Biochemist: The target is an archaeal AbrB/MazE/SpoVT family DNA-binding domain-containing protein, with this sequence: MYFVERIQAQGPRQRKIAVPKKFWNEFPIGSYVKISLINEPDLFFVDRVQAQGKLQRRIPVPHKFWGEFPIGTFLKIEIMRRAP

The starting minibinder is: SEEEEERLAERIRKSARLLVAQMGSGDPELELLAAIKQIEAAREIVRGLEVDHSELREALRQMARVLRAAVRRAGRETEEARRVIRRLEELGRQ

Backbone model:
Amino acid sequence: MYFVERIQAQGPRQRKIAVPKKFWNEFPIGSYVKISLINEPDLFFVDRVQAQGKLQRRIPVPHKFWGEFPIGTFLKIEIMRRAP
Amino acid sequence: SEEEEERLAERIRKSARLLVAQMGSGDPELELLAAIKQIEAAREIVRGLEVDHSELREALRQMARVLRAAVRRAGRETEEARRVIRRLEELGRQ
Repeated sequence: MYFVERIQAQGPRQRKIAVPKKFWNEFPIGSYVKISLINEPDLFFVDRVQAQGKLQRRIPVPHKFWGEFPIGTFLKIEIMRRAP
Repeated sequence: SEEEEERLAERIRKSARLLVAQMGSGDPELELLAAIKQIEAAREIVRGLEVDHSELREALRQMARVLRAAVRRAGRETEEARRVIRRLEELGRQ
């Protein structure tokens, strides 16, 4: 199970990937996901799905990955381990 | 060709840097999953690969060092991991 989304700014100090509501059942909060370039699956990082308030879910893009994953980059987000 | 090997070398160096960045996360599960996926990706890269140029050899050696550290840190020194790492080292020597 995967979806494709782009990286968005969240203020000047944060970047995120939104989890579309239609994928929330497949991507529970706390799940581990692989985030990769679409055509380069070896260029990836792993992170967790987080709540963003009551109405949104996100995957953070840590500052250390910003150089390889600029804002507007479309990425493949693949479930690796579902949260209980 | 030399151009193809240069592009692959840069890609491998980037992958190695990304893996190093993840090994400092402090989340053991994240580190384990990242190591597992990088071994899988490295296996695909080395399948049938022949190396003629020193830049790619150096990148392969870098990836081997990073993967060895990552699988050791994650406690995932499997036979598959060892095979992939040895292949990277072998290609890096030629």

Structural biologist: All the structures and binding outcomes we discuss are computed, not measured.

Biochemist: The first trial changes the binder's first helix: R to N at position 11 and S to Y at 15. R11 lies against target E40, D42 and L43, forming a salt bridge with D42, which S15 hydrogen-bonds. What does this do to the complex's predicted strength?

Structural biologist: It weakens it greatly, leaving no reliable pose. Asparagine lacks arginine's charge and reach, and tyrosine may crowd that acidic target loop. We keep the starting design.

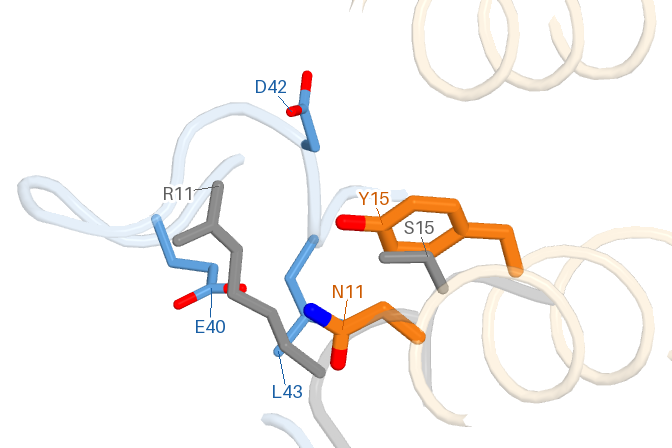
Binder R11N and S15Y near target E40, D42 and L43, with old side chains gray, new ones orange and target residues blue. Each close-up shows one of several predicted models, with close polar atoms joined by dashes; the discussion ignores those that don't recur across predictions.

Biochemist: Next come A to K at position 21 and K to E at 37. A21 touches target K64 and F65; K37, in the second helix, touches target K34, F44 and M80. Would dropping this pair mean missing a better binder?

Structural biologist: Yes, keep it; predicted binding improves. K21 adds a salt bridge to target E68 and a hydrogen bond to K64's backbone, while E37 pairs with target K34. Both plausibly help by complementing nearby charges. This becomes the current lead.

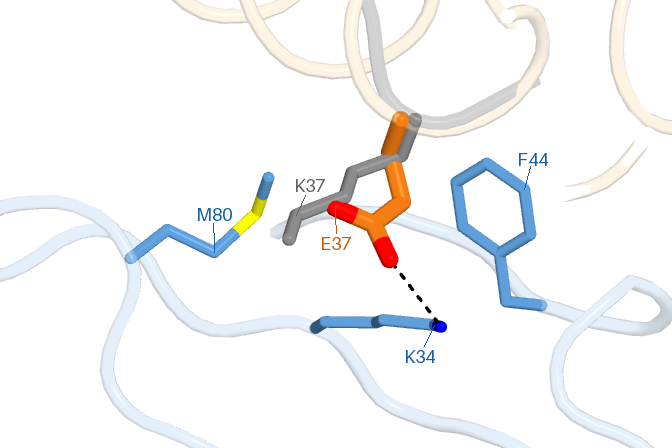
Binder K37E beside target K34, F44 and M80.

Biochemist: Take Q to N at position 22 and Q to F at 38. Q22 hydrogen-bonds the backbone of target F44 and V46 and touches F45 and F65; Q38 rests on F44. Would that count as affinity-maturing?

Structural biologist: Yes, modelled affinity rises, and both carry forward. N22 keeps the backbone bonds but loses target F65, and binder S15 loses its bond to D42's side chain. F38 may offer target F44 a better nonpolar partner, though I can't separate the two contributions.

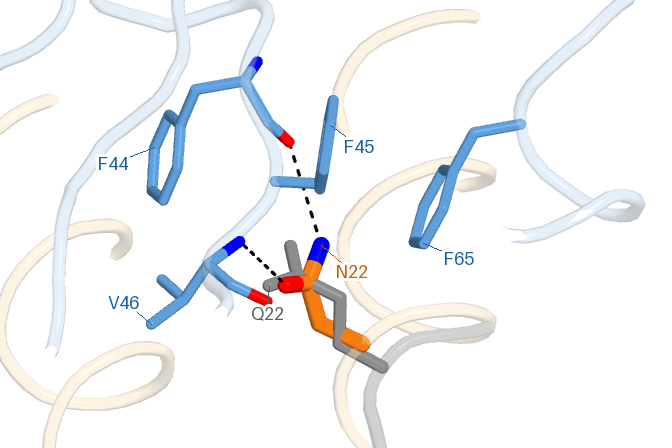
Binder Q22N with target F44, F45, V46 and F65.

Biochemist: Now S to D at position 15 and L to N at 33. S15 bonds to target D42's backbone, and L33 sits against target Y32, M80 and R81. How does the complex fare?

Structural biologist: It is predicted to be far weaker, with no dependable placement. Aspartate probably repels D42, and asparagine would suit the greasy Y32 and M80 surface poorly.

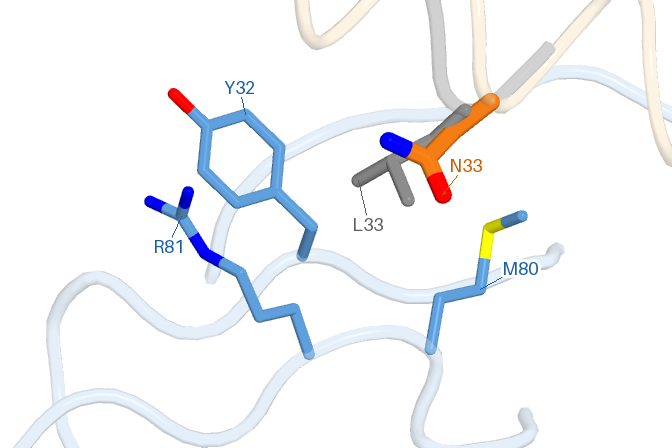
Binder L33N, overlaid on the earlier design's pose, with target Y32, M80 and R81.

Biochemist: I'm tempted to skip A to H at position 34 with E to R at 37. A34 grazes target F44 and V46, and E37 pairs with target K34. Would I miss a better binder?

Structural biologist: No, predicted binding falls sharply. R37 finds target E78 but puts positive charge beside K34. H34 presses on F44 and V46, while binder S15 and N22 lose backbone bonds to the target, suggesting that its bulk displaces the helices.

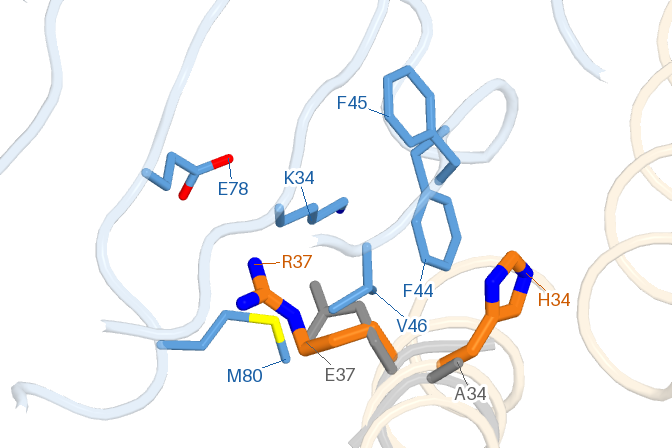
Binder A34H and E37R among target K34, F44, F45, V46, E78 and M80.

Biochemist: Would R to K at position 11 with L to M at 18 mature affinity? R11 pairs with target D42, and L18 nestles among target L43, F65, E68 and F69.

Structural biologist: No, computed affinity drops steeply and the pose becomes uncertain. Although charge and hydrophobicity are preserved, arginine's broad tip or leucine's branched shape may matter.

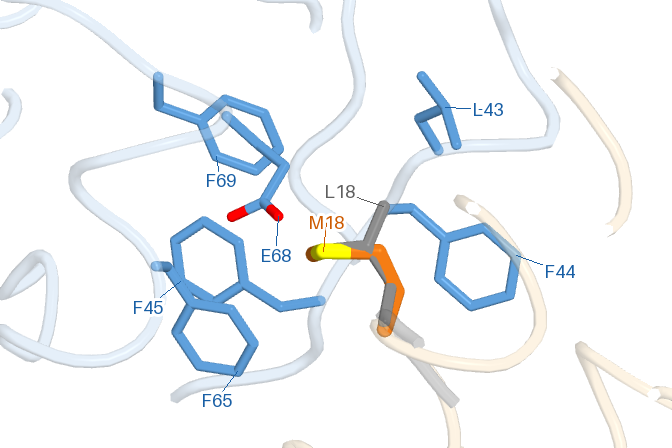
Binder L18M with target L43, F44, F45, F65, E68 and F69.

Biochemist: From those same contacts, what do R to H at position 11 and L to H at 18 do to binding?

Structural biologist: They weaken it severely in the prediction, with no trustworthy pose. Histidine is short and mostly neutral, so probably a poor partner for target D42, and rather polar for the patch around target F65.

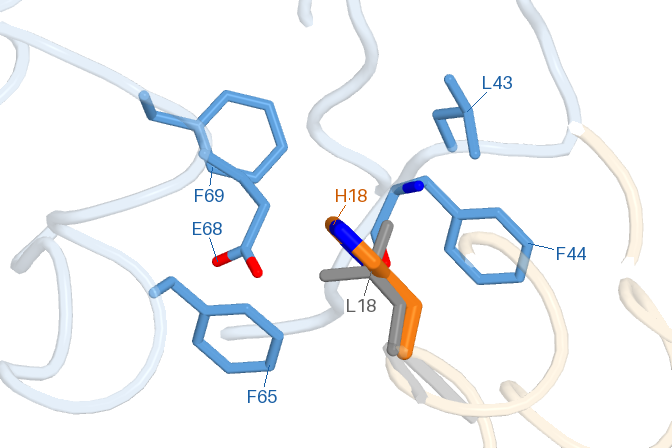
Binder L18H with target L43, F44, F65, E68 and F69.

Biochemist: Consider R to W at position 11, on the target's D42 loop, and A to Y at 34, just brushing target F44 and V46. Would omitting them cost us a better binder?

Structural biologist: No, expected binding is much poorer. Y34 bonds to target F44's backbone, but W11 hardly reaches D42 and binder S15 loses it too. Losing that grip apparently outweighs the additions.

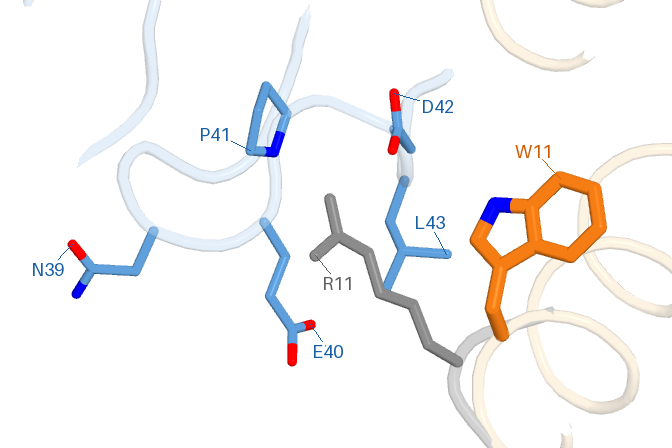
Binder R11W beside target N39, E40, P41, D42 and L43.

Biochemist: What about K to R at position 21 and N back to Q at 22? K21 engages target K64, F65 and E68; N22 bonds to the backbone of target F44 and V46. Does affinity mature?

Structural biologist: No, it erodes greatly in the model. Those interactions persist, Q22 regains target F65, and binder K14 slips off target E68. The contacts don't explain so large a decline.

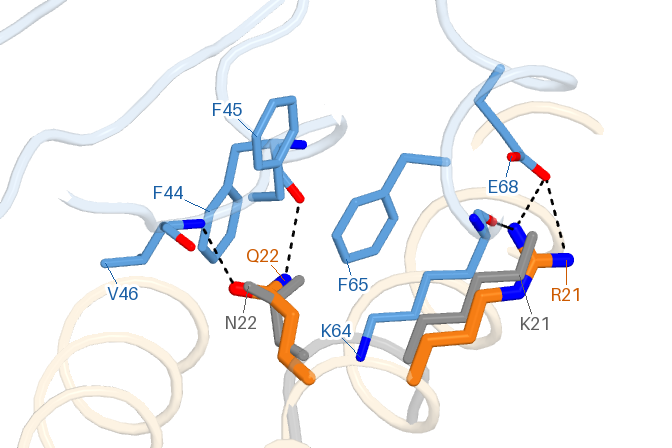
Binder K21R and N22Q with target F44, F45, V46, K64, F65 and E68.

Biochemist: Next are L to R at position 18, against target L43, F65 and F69, and E to L at 37, the partner of target K34. What happens to the complex?

Structural biologist: Predicted binding is far weaker, and the binder has no convincing placement. This likely buries a charge in a hydrophobic patch while removing a salt bridge.

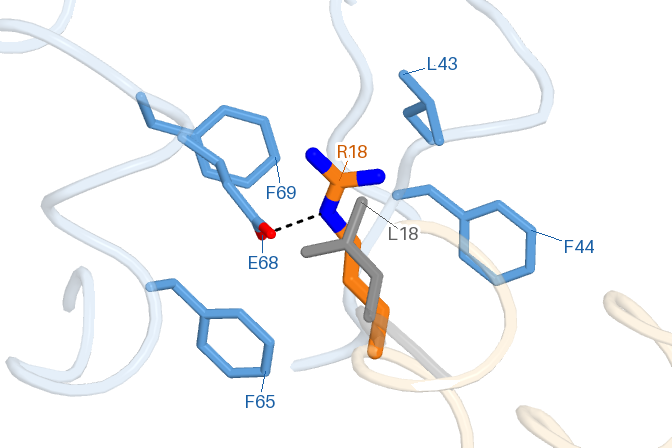
Binder L18R with target L43, F44, F65, E68 and F69.

Biochemist: I could leave out K to I at position 14 with I to T at 45. K14 touches target L43 and E68, and I45 touches target D42. Would I overlook a better binder?

Structural biologist: Yes, this is predicted to bind better and becomes the current lead. I14 touches only L43, and T45 scarcely meets D42. Isoleucine may suit the nonpolar L43, or threonine may ease a mismatch beside the acid.

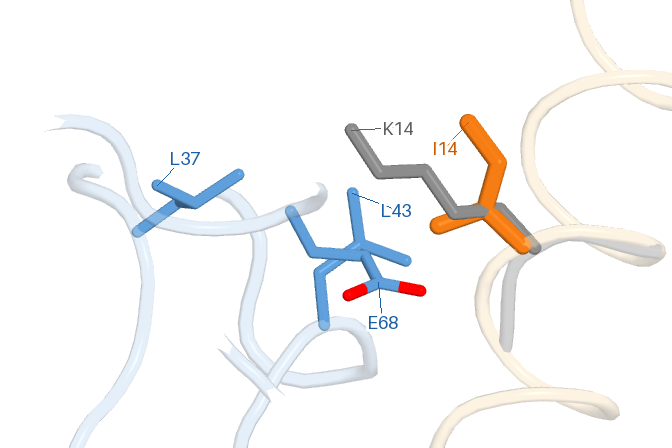
Binder K14I with target L37, L43 and E68.

Biochemist: Is S to R at position 15 with D to Y at 27 affinity-maturing? S15 bonds to target D42's backbone, and D27, in the loop between the binder's helices, hydrogen-bonds target Y32.

Structural biologist: No, modelled affinity is much lower. R15 trades the backbone bond for a salt bridge to D42, and Y27 makes no lasting target contact. Small, well-placed polar groups seem preferable here.

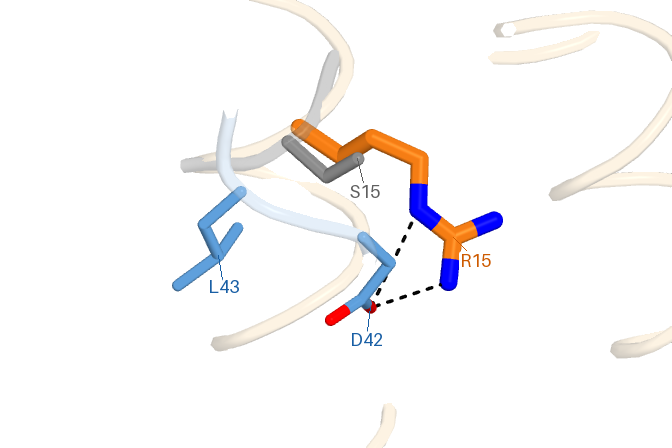
Binder S15R beside target D42 and L43.

Biochemist: How do R to M at position 11 and L to V at 18 affect strength? The originals hold target D42 and the patch around target F65, respectively.

Structural biologist: They reduce it sharply in the prediction. M11 retains only target E40, losing the salt bridge. V18 keeps leucine's neighbors but may fill the space less well.

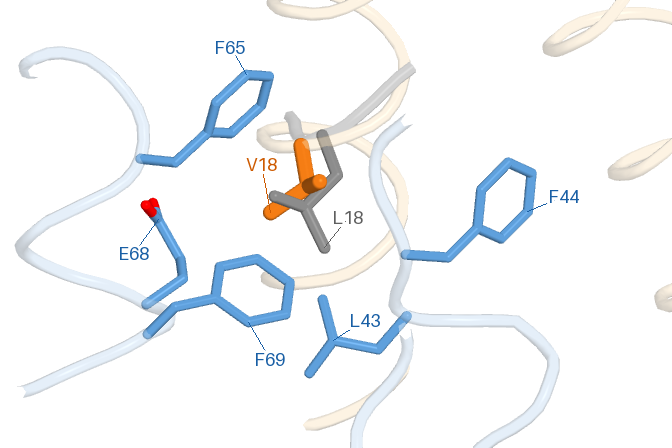
Binder L18V with target L43, F44, F65, E68 and F69.

Biochemist: Suppose I drop E to G at position 29 with E to H at 37. E29 touches target Y32 and pairs with R81; E37 pairs with target K34. Am I missing a better binder?

Structural biologist: No, predicted binding declines. G29 barely reaches its neighbors, and H37 keeps target F44 and M80 but loses K34. The missing salt bridges are a likely cause, and glycine may also loosen the helix.

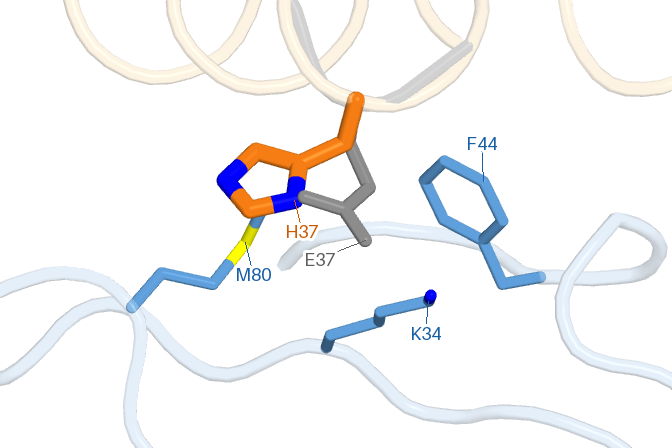
Binder E37H with target K34, F44 and M80.

Biochemist: Would L to F at position 30 with A to V at 34 mature affinity? L30 rests on target Y32 and V46; A34 skims target F44 and V46.

Structural biologist: No, computed affinity falls a long way. F30 keeps the same neighbors and V34 makes fuller contact, but binder D27 loses its bond to Y32. The extra bulk may shift the binder.

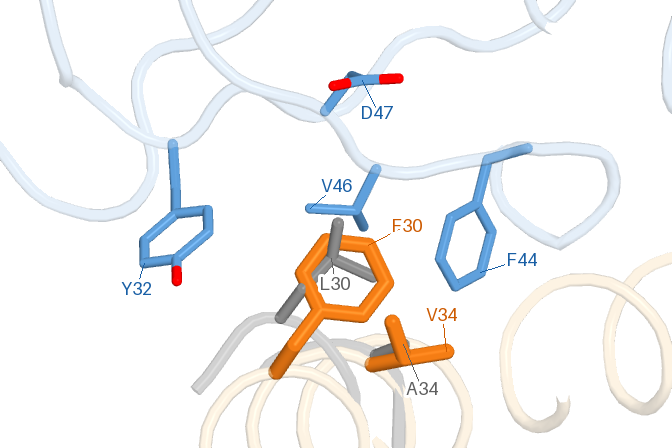
Binder L30F and A34V with target Y32, F44, V46 and D47.

Biochemist: Now L to F at position 30, again on target Y32 and V46, comes with N to V at 22, which bonds to the target's backbone. What is the effect on strength?

Structural biologist: A large predicted loss, with the pose in doubt. Valine's side chain cannot hydrogen-bond to target F44 and V46, which probably contributes.

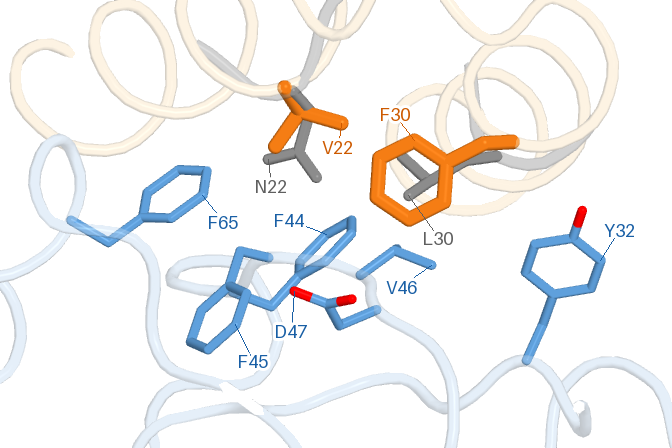
Binder N22V and L30F with target Y32, F44, F45, V46, D47 and F65.

Biochemist: Should I keep L to F at position 30 paired with F to Y at 38? L30 covers target Y32 and V46, and F38 lies on target F44.

Structural biologist: No, expected binding is far worse. F30 reaches target D47 and Y38 bonds to F44's backbone, but binder R11, D27 and L33 shed contacts. Phenylalanine at 30 accompanies a large loss with each partner, so I suspect it fits poorly, though it never appears alone.

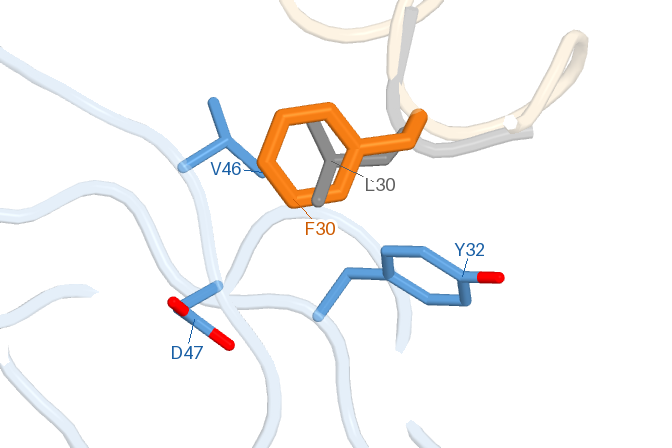
Binder L30F with target Y32, V46 and D47.

Biochemist: Take G to Q at position 24, barely in reach of target K64, and A to V at 41, against target D42. Do they mature affinity?

Structural biologist: No, predicted affinity stays about flat, so the current lead stands. Q24's backbone bonds to K64, and V41 adds target P41. These peripheral positions seem to tolerate the extra size without benefiting.

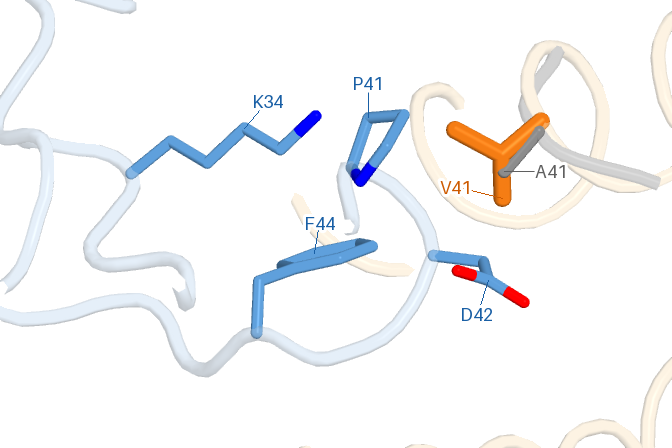
Binder A41V with target K34, P41, D42 and F44.

Biochemist: What do E to R at position 29 and E to Y at 37 do to the complex? These glutamates pair with target R81 and K34, respectively.

Structural biologist: They weaken it greatly in the model. R29 touches only target Y32, and Y37 keeps its neighbors without the salt bridge. That again suggests this basic surface prefers acids.

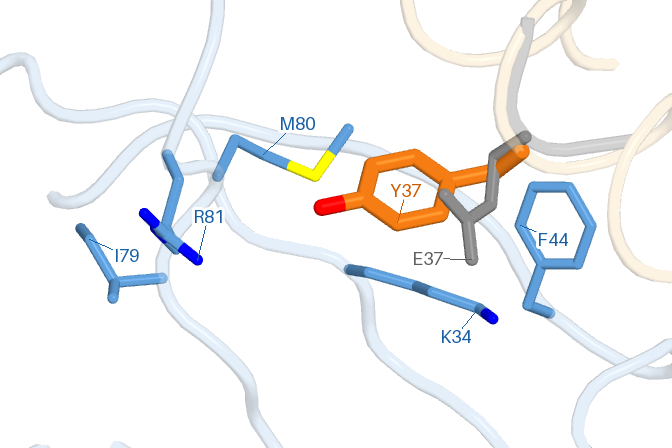
Binder E37Y with target K34, F44, I79, M80 and R81.

Biochemist: Which design comes out best overall?

Structural biologist: The one combining K to I at position 14, A to K at 21, Q to N at 22, K to E at 37, Q to F at 38 and I to T at 45. It is predicted to bind far better than the start, with a confidently modelled interface.

Its sequence is: SEEEEERLAERIRISARLLVKNMGSGDPELELLAAIEFIEAARETVRGLEVDHSELREALRQMARVLRAAVRRAGRETEEARRVIRRLEELGRQ

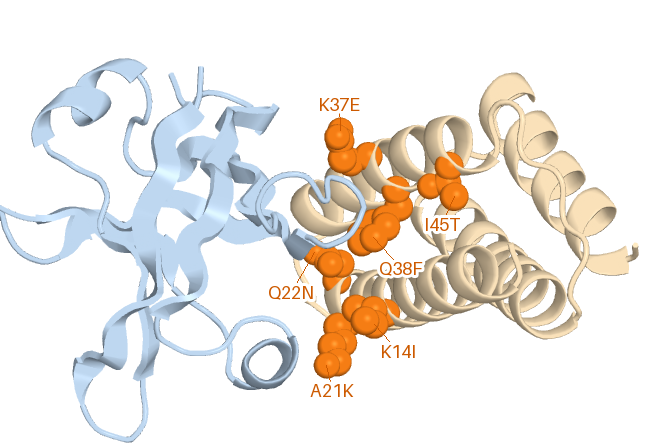
The whole final complex, with the target pale blue, the binder pale orange and side chains that differ from the start as orange spheres.

Biochemist: So what does this target want from a binder?

Structural biologist: The predictions favor nonpolar packing bordered by matched charges, though paired mutations leave each residue's share uncertain. On the binder's first helix, they favor arginine at 11 and a small serine at 15 for target D42, isoleucine at 14 for L43, and leucine at 18 for L43, F65 and F69. Lysine at 21 meets target E68, and asparagine at 22 bonds to the backbone of target F44 and V46.

Further along, they favor aspartate at 27 for target Y32, leucines at 30 and 33 for Y32, V46 and M80, and phenylalanine at 38 for F44. Glutamates at 29 and 37 complement target R81 and K34.

They disfavor replacing binder R11 or L18, even conservatively, adding bulk at 15, 30 or 34, and removing those glutamates. Extra contacts alone are a poor guide, since several variants gain them while predicted binding falls.